The starting design is a 119-residue nanobody (VHH) that sits against a largely helical surface of a DUF4911 domain-containing protein from Syntrophotalea acetylenica.

Target sequence: MLDKRWYVVSRRDIGYLRFILESYDGLLFMRTVDAATGTIEVGFHPSRRQDALALLHALSDEVGLAPADPPRLTDPPVV

Starting nanobody sequence: QVQLVESGGGLVQAGGSLRLSCGASGTIVSNYPMGWYRQASGKQRELVASILPGGFRYYADSVKGRFTISRDNAKNTVYLQMNSLKPEDTAVYYCKATIYRRGRPYEYWGQGTQVTVSS

All structures here are predicted, and every binding outcome is computed from them rather than measured. Residues are numbered sequentially along each chain, not by an antibody scheme.

In CDR2, the binder's Y58 rests against target Y24, L27 and D51 and hydrogen bonds to R48. Binder F56 covers target A54, L55 and A58, while binder L52 meets target L59 and E62. CDR1 places P33 on target I20. CDR3 gathers T98, P105 and E107 around target F19 and lays Y100 against target Y16. From the framework, L47 touches target Y24, and K64 forms a salt bridge with target D51.

The first variant combines Y58H and K96S. Swapped into the starting design, the pair is predicted to impair binding severely. Histidine is shorter and more polar than the well-connected tyrosine, and serine removes a CDR3 charge that only grazes target S23. The variant cannot be placed reliably on the target, so its new contacts are unknown and neither edit can be singled out.

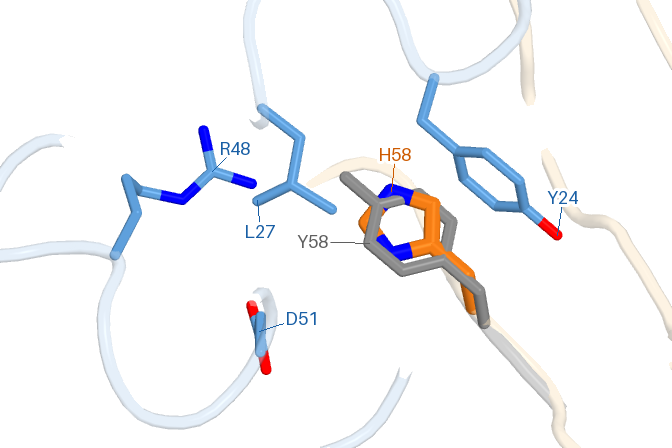
Y58H is shown with target Y24, L27, R48 and D51, with the old side chain gray, the new one orange and target residues blue. Here and below, any dashes link polar atoms that lie close in one sampled model; the description keeps to bonds found in a majority of the models.

In the computational screen, R57T with T98S is predicted to strengthen binding greatly. Binder position 57, in CDR2, makes no consistent target contact as either residue. At position 98, serine keeps the contact with target F19 while shedding threonine's methyl group. Binder Y100 now reaches F19 too, and binder P53 leaves target E62. A smaller residue may let CDR3 settle around the phenyl ring, though the two edits are not tested apart. Both are carried forward in the best design so far.

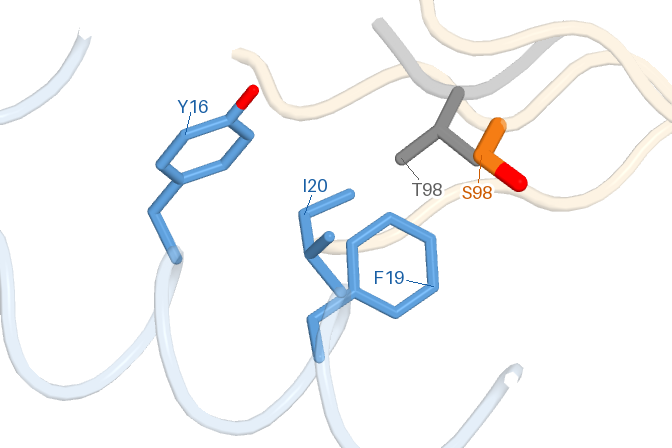
T98S is shown beside target Y16, F19 and I20.

Swapping in Y58L is expected to leave the nanobody a weaker binder. Leucine still touches target Y24 and D51, but loses the contact with L27 and the hydrogen bond to R48. A plain hydrophobic side chain seems to do only part of tyrosine's job at this partly polar site, so Y58 stays.

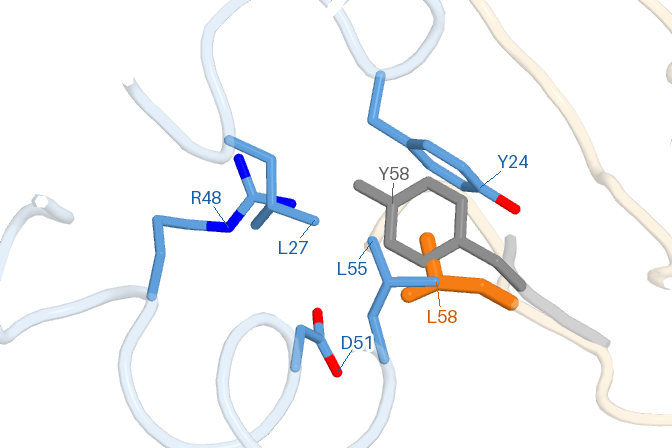
Y58L is shown among target Y24, L27, R48, D51 and L55.

Introduced into the best design so far, P33L boosts predicted binding. Where proline in CDR1 rests on target I20, leucine brushes lightly across F19, I20, S23 and Y24, and binder L52 gains a contact with target I20. Hydrogen bonds are lost from binder S50 to target Y24, and from binder Y37 and Y100 to the target backbone at S23 and Y16, respectively. Broader coverage of this mostly hydrophobic patch may outweigh those losses. P33L joins R57T and T98S in the best design so far.

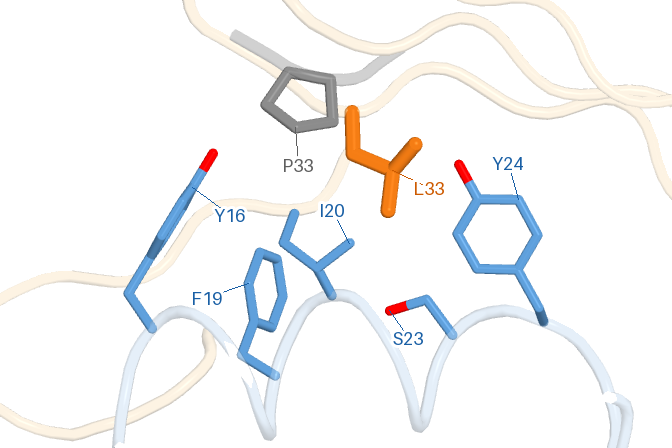
P33L is shown with target Y16, F19, I20, S23 and Y24.

The screen predicts that S98V weakens binding sharply. Valine still meets target F19, but binder L52 loses target I20. Binder L47 and G54 gain backbone hydrogen bonds to target D25 and E62, and binder E107 gains contact with target F19, so the contacts alone do not explain the drop. Valine branches close to the backbone, as threonine does, and may crowd this spot. Serine is kept.

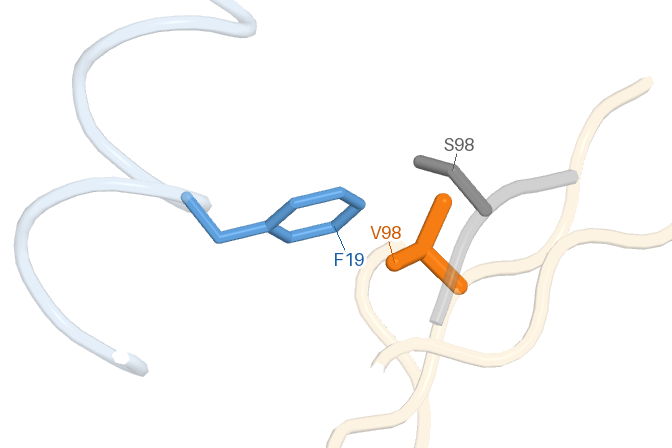
S98V is shown next to target F19.

Swapping in S50R and F56M is expected to make a much weaker binder. In the best design so far, the small S50 in CDR2 lightly touches target Y24, and F56 lies across target A54, L55 and A58. The variant has no dependable modelled placement. Arginine may be too large for its site, or flexible methionine may cover the helix less well than a flat ring. Neither edit is kept.

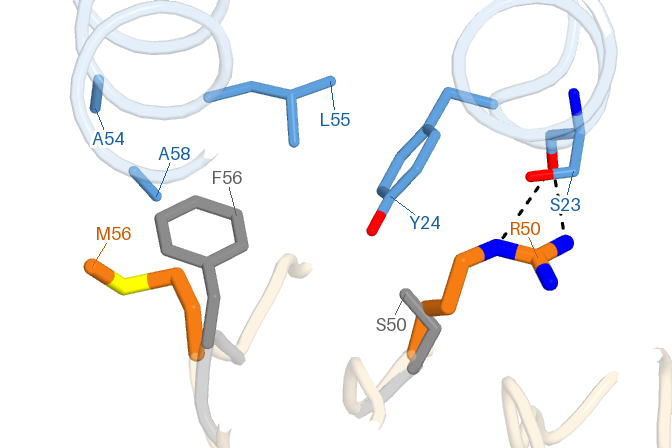
F56M and S50R are shown with target S23, Y24, A54, L55 and A58.

Placed in the best design so far, I99W impairs modelled binding. This CDR3 position only skims target F19, whether it holds isoleucine or tryptophan. The larger ring adds no new contact, and the contacts offer no clear reason for the loss. I99 stays.

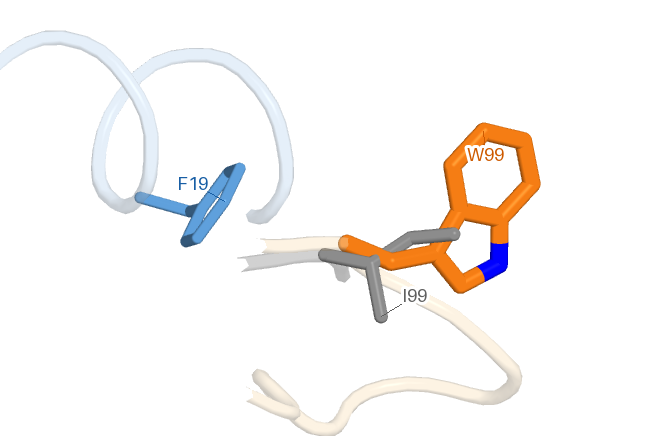
I99W is shown beside target F19.

In the screen, S98F is predicted to weaken binding greatly. Phenylalanine reaches target I20 as well as F19, but the nanobody shifts on the target and its L52 loses contact with I20. Taken with the valine result, this suggests that position 98 has little room, and that added bulk disturbs the surrounding fit even when it makes a contact of its own. Serine remains.

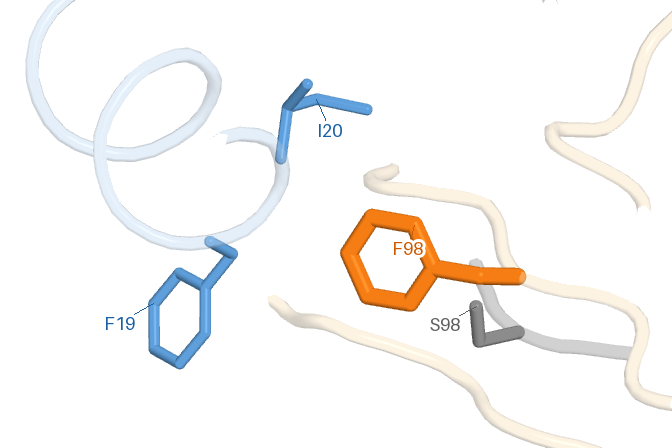
S98F is shown with target F19 and I20.

Swapping in Y58L, now with L33 present, is expected to give a weaker binder than the best design so far. Here leucine keeps the contacts with target Y24, L27 and D51, and binder S50 gains packing and a hydrogen bond with target Y24. The bond to target R48 is lost, however, which points to tyrosine's hydroxyl, its aromatic shape or both as important. The edit is dropped.

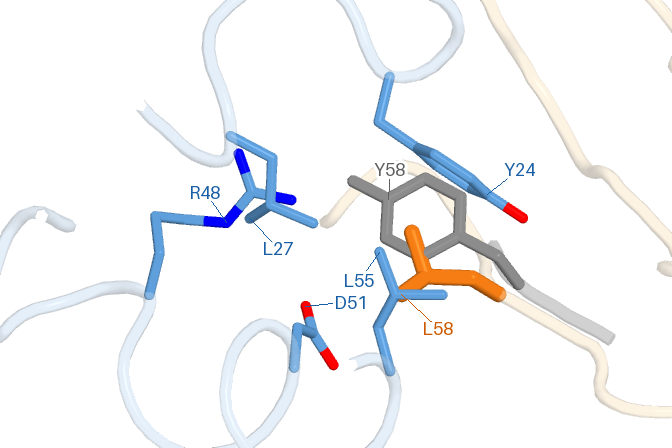
Y58L is shown with target Y24, L27, R48, D51 and L55.

Swapped into the best design so far, P105V leaves predicted binding about the same. Valine lies against target F19 as proline does, and binder L33 settles more firmly on that ring. Either compact nonpolar residue appears to serve at this CDR3 position. With no clear gain, P105 is retained.

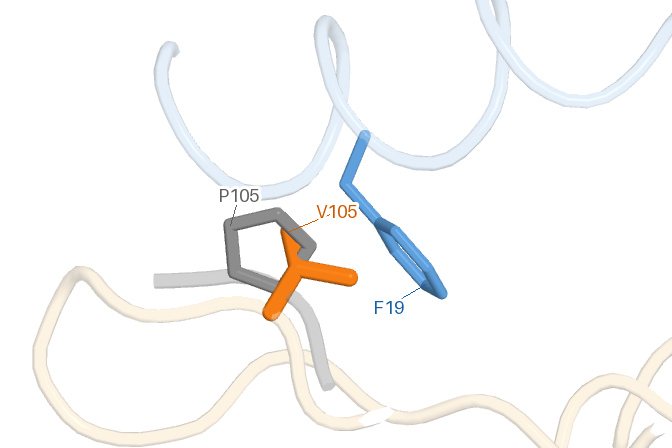
P105V is shown next to target F19.

The screen predicts that Y100N weakens binding substantially. The binder's tyrosine spreads over target G15, Y16 and F19. Asparagine still touches Y16 and F19 and hydrogen bonds to the backbone of G15. Elsewhere, binder S50 gains a hydrogen bond to target Y24, and binder L52 and G54 engage target E62. These additions apparently cannot replace a broad ring lying against an aromatic patch, and Y100 stays.

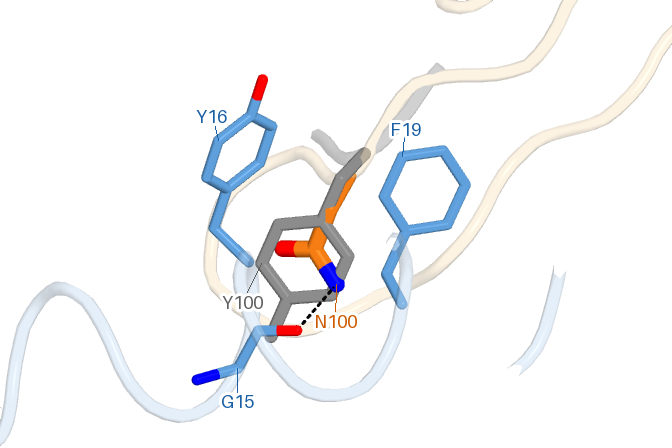
Y100N is shown with target G15, Y16 and F19.

Swapping in L52S and Y58F is expected to leave a far weaker binder. Serine removes the hydrophobic side chain that meets target I20, and phenylalanine lacks the hydroxyl that bonds to target R48. No reliable bound arrangement emerges, and because the edits come together, the cost of the hydroxyl alone remains unknown. Both are discarded.

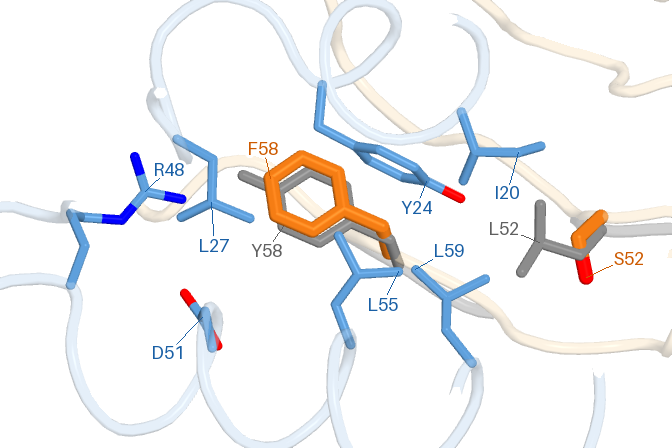
Y58F and L52S are shown with target I20, Y24, L27, R48, D51, L55 and L59.

Made alone in the best design so far, Y58H impairs predicted binding. Histidine keeps a ring against target Y24 and L27 but loses the contact with D51 and the hydrogen bond to R48. It is probably too short to span both the hydrophobic and the charged parts of the site, so tyrosine is retained.

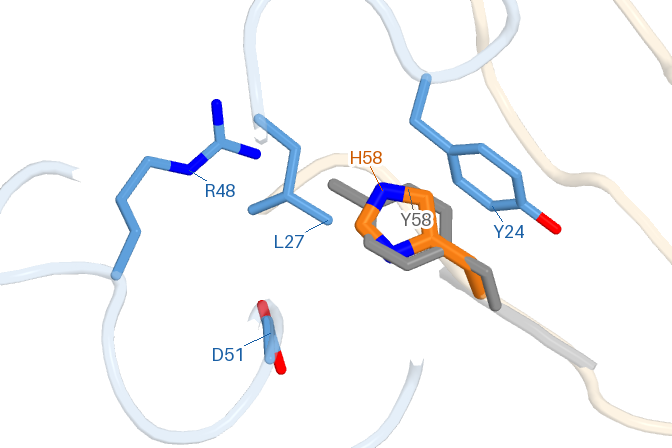
Y58H is shown among target Y24, L27, R48 and D51.

In the screen, L52K is predicted to weaken binding severely. Leucine supplies a nonpolar contact with target I20, whereas the lysine variant cannot be positioned with confidence. The likely cost is putting a charge against a hydrophobic surface, even with the target's acidic E62 in the neighbourhood. L52 stays.

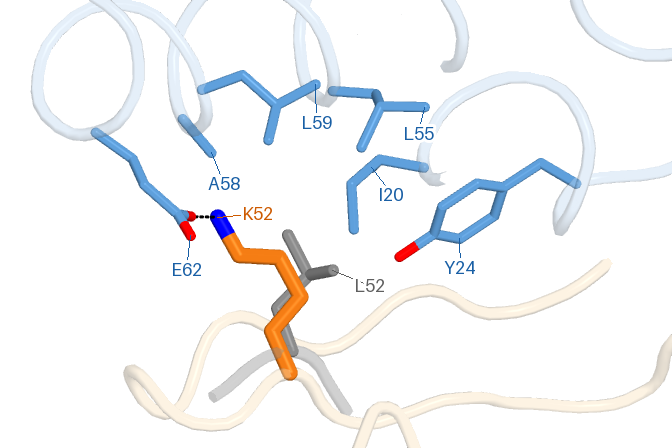
L52K is shown with target I20, Y24, L55, A58, L59 and E62.

Swapping in S50F and Y58E is expected to produce a much weaker binder. Phenylalanine adds bulk where serine just reaches target Y24, and glutamate replaces the tyrosine ring with a negative charge near target D51. Crowding and charge repulsion are both plausible, but the modelled complex is too uncertain to show either. Neither edit is carried forward.

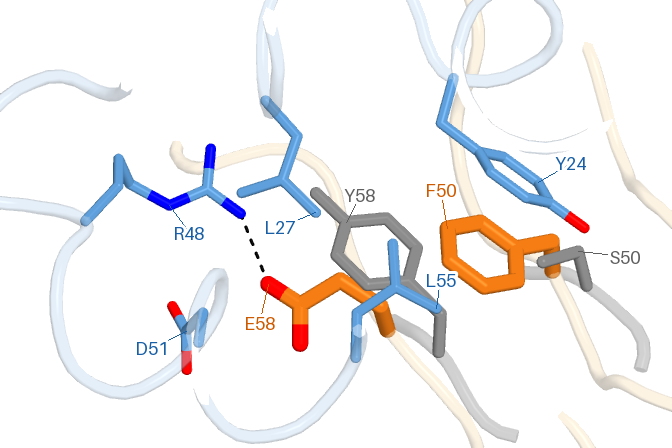
Y58E and S50F are shown with target Y24, L27, R48, D51 and L55.

Introduced into the best design so far, Y58A greatly impairs computed binding. Alanine removes the ring that meets target Y24, L27 and D51 along with the hydroxyl that bonds to R48, and the nanobody no longer finds a well-defined position. The loss is larger than with leucine or histidine alone, which suggests that their remaining contacts are worth something. Y58 is kept.

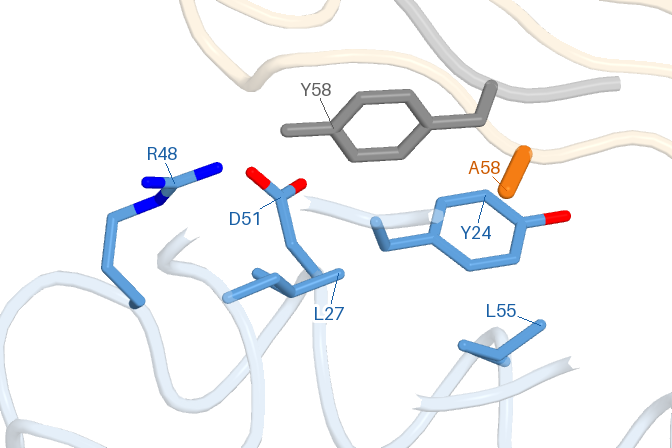
Y58A is shown beside target Y24, L27, R48, D51 and L55.

The screen predicts that Y58G with S98I weakens binding drastically. Glycine strips away the side chain that spans target Y24, L27, R48 and D51, while isoleucine puts a branched group beside target F19. There is no trustworthy structure from which to read new contacts. Earlier variants give reason to suspect both edits, and neither is kept.

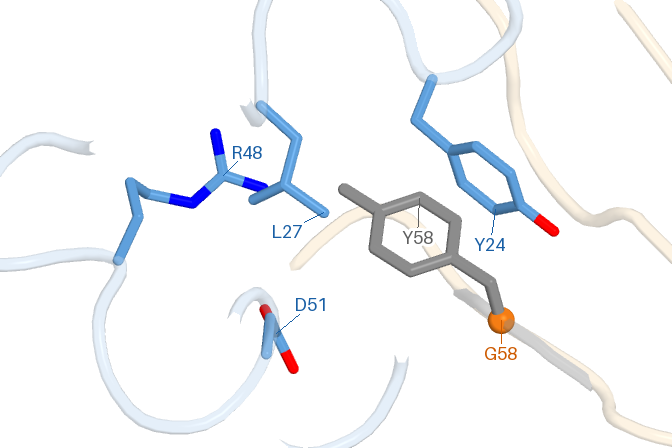
Y58G is shown with target Y24, L27, R48 and D51, with the variant laid onto the earlier design's pose.

The best design overall carries P33L, R57T and T98S. It is predicted to bind far better than the starting design, and its interface is modelled with moderate confidence.

Final nanobody sequence: QVQLVESGGGLVQAGGSLRLSCGASGTIVSNYLMGWYRQASGKQRELVASILPGGFTYYADSVKGRFTISRDNAKNTVYLQMNSLKPEDTAVYYCKASIYRRGRPYEYWGQGTQVTVSS

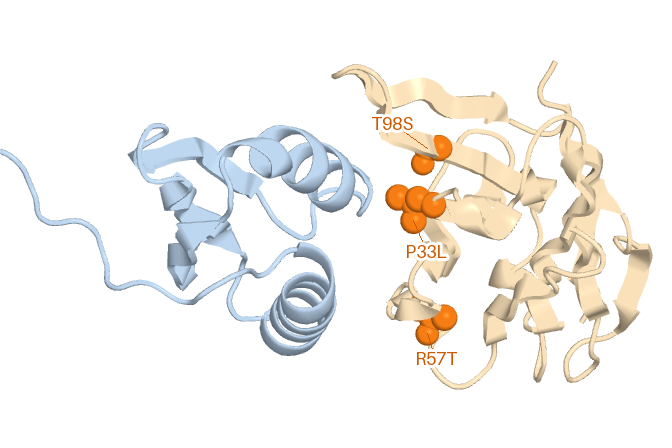
The whole final complex is shown with the target pale blue, the binder pale orange and the side chains that differ from the start as orange spheres.

Against this target, the predictions favor a binder with tyrosines at positions 58 and 100 and hydrophobic side chains across the surface between them. Y58 offers a ring to target Y24, L27 and D51 and a hydrogen bond to R48, and every variant that replaces it fares worse. Y100 covers target G15, Y16 and F19. Leucines at binder positions 33 and 52 suit the patch around target I20. Beside target F19, a small serine is favored at binder position 98, while position 105 accepts proline or valine.

Binder F56 on the target's A54, L55 and A58, binder L47 on target Y24 and D25, and the salt bridge from binder K64 to target D51 complete the interface, though none is tested alone. The predictions argue against branched or bulky residues at binder position 98, tryptophan at 99, lysine at 52, and trading either tyrosine for a smaller side chain. They also disfavor large residues at 50, with less certainty, because those appear only alongside other edits.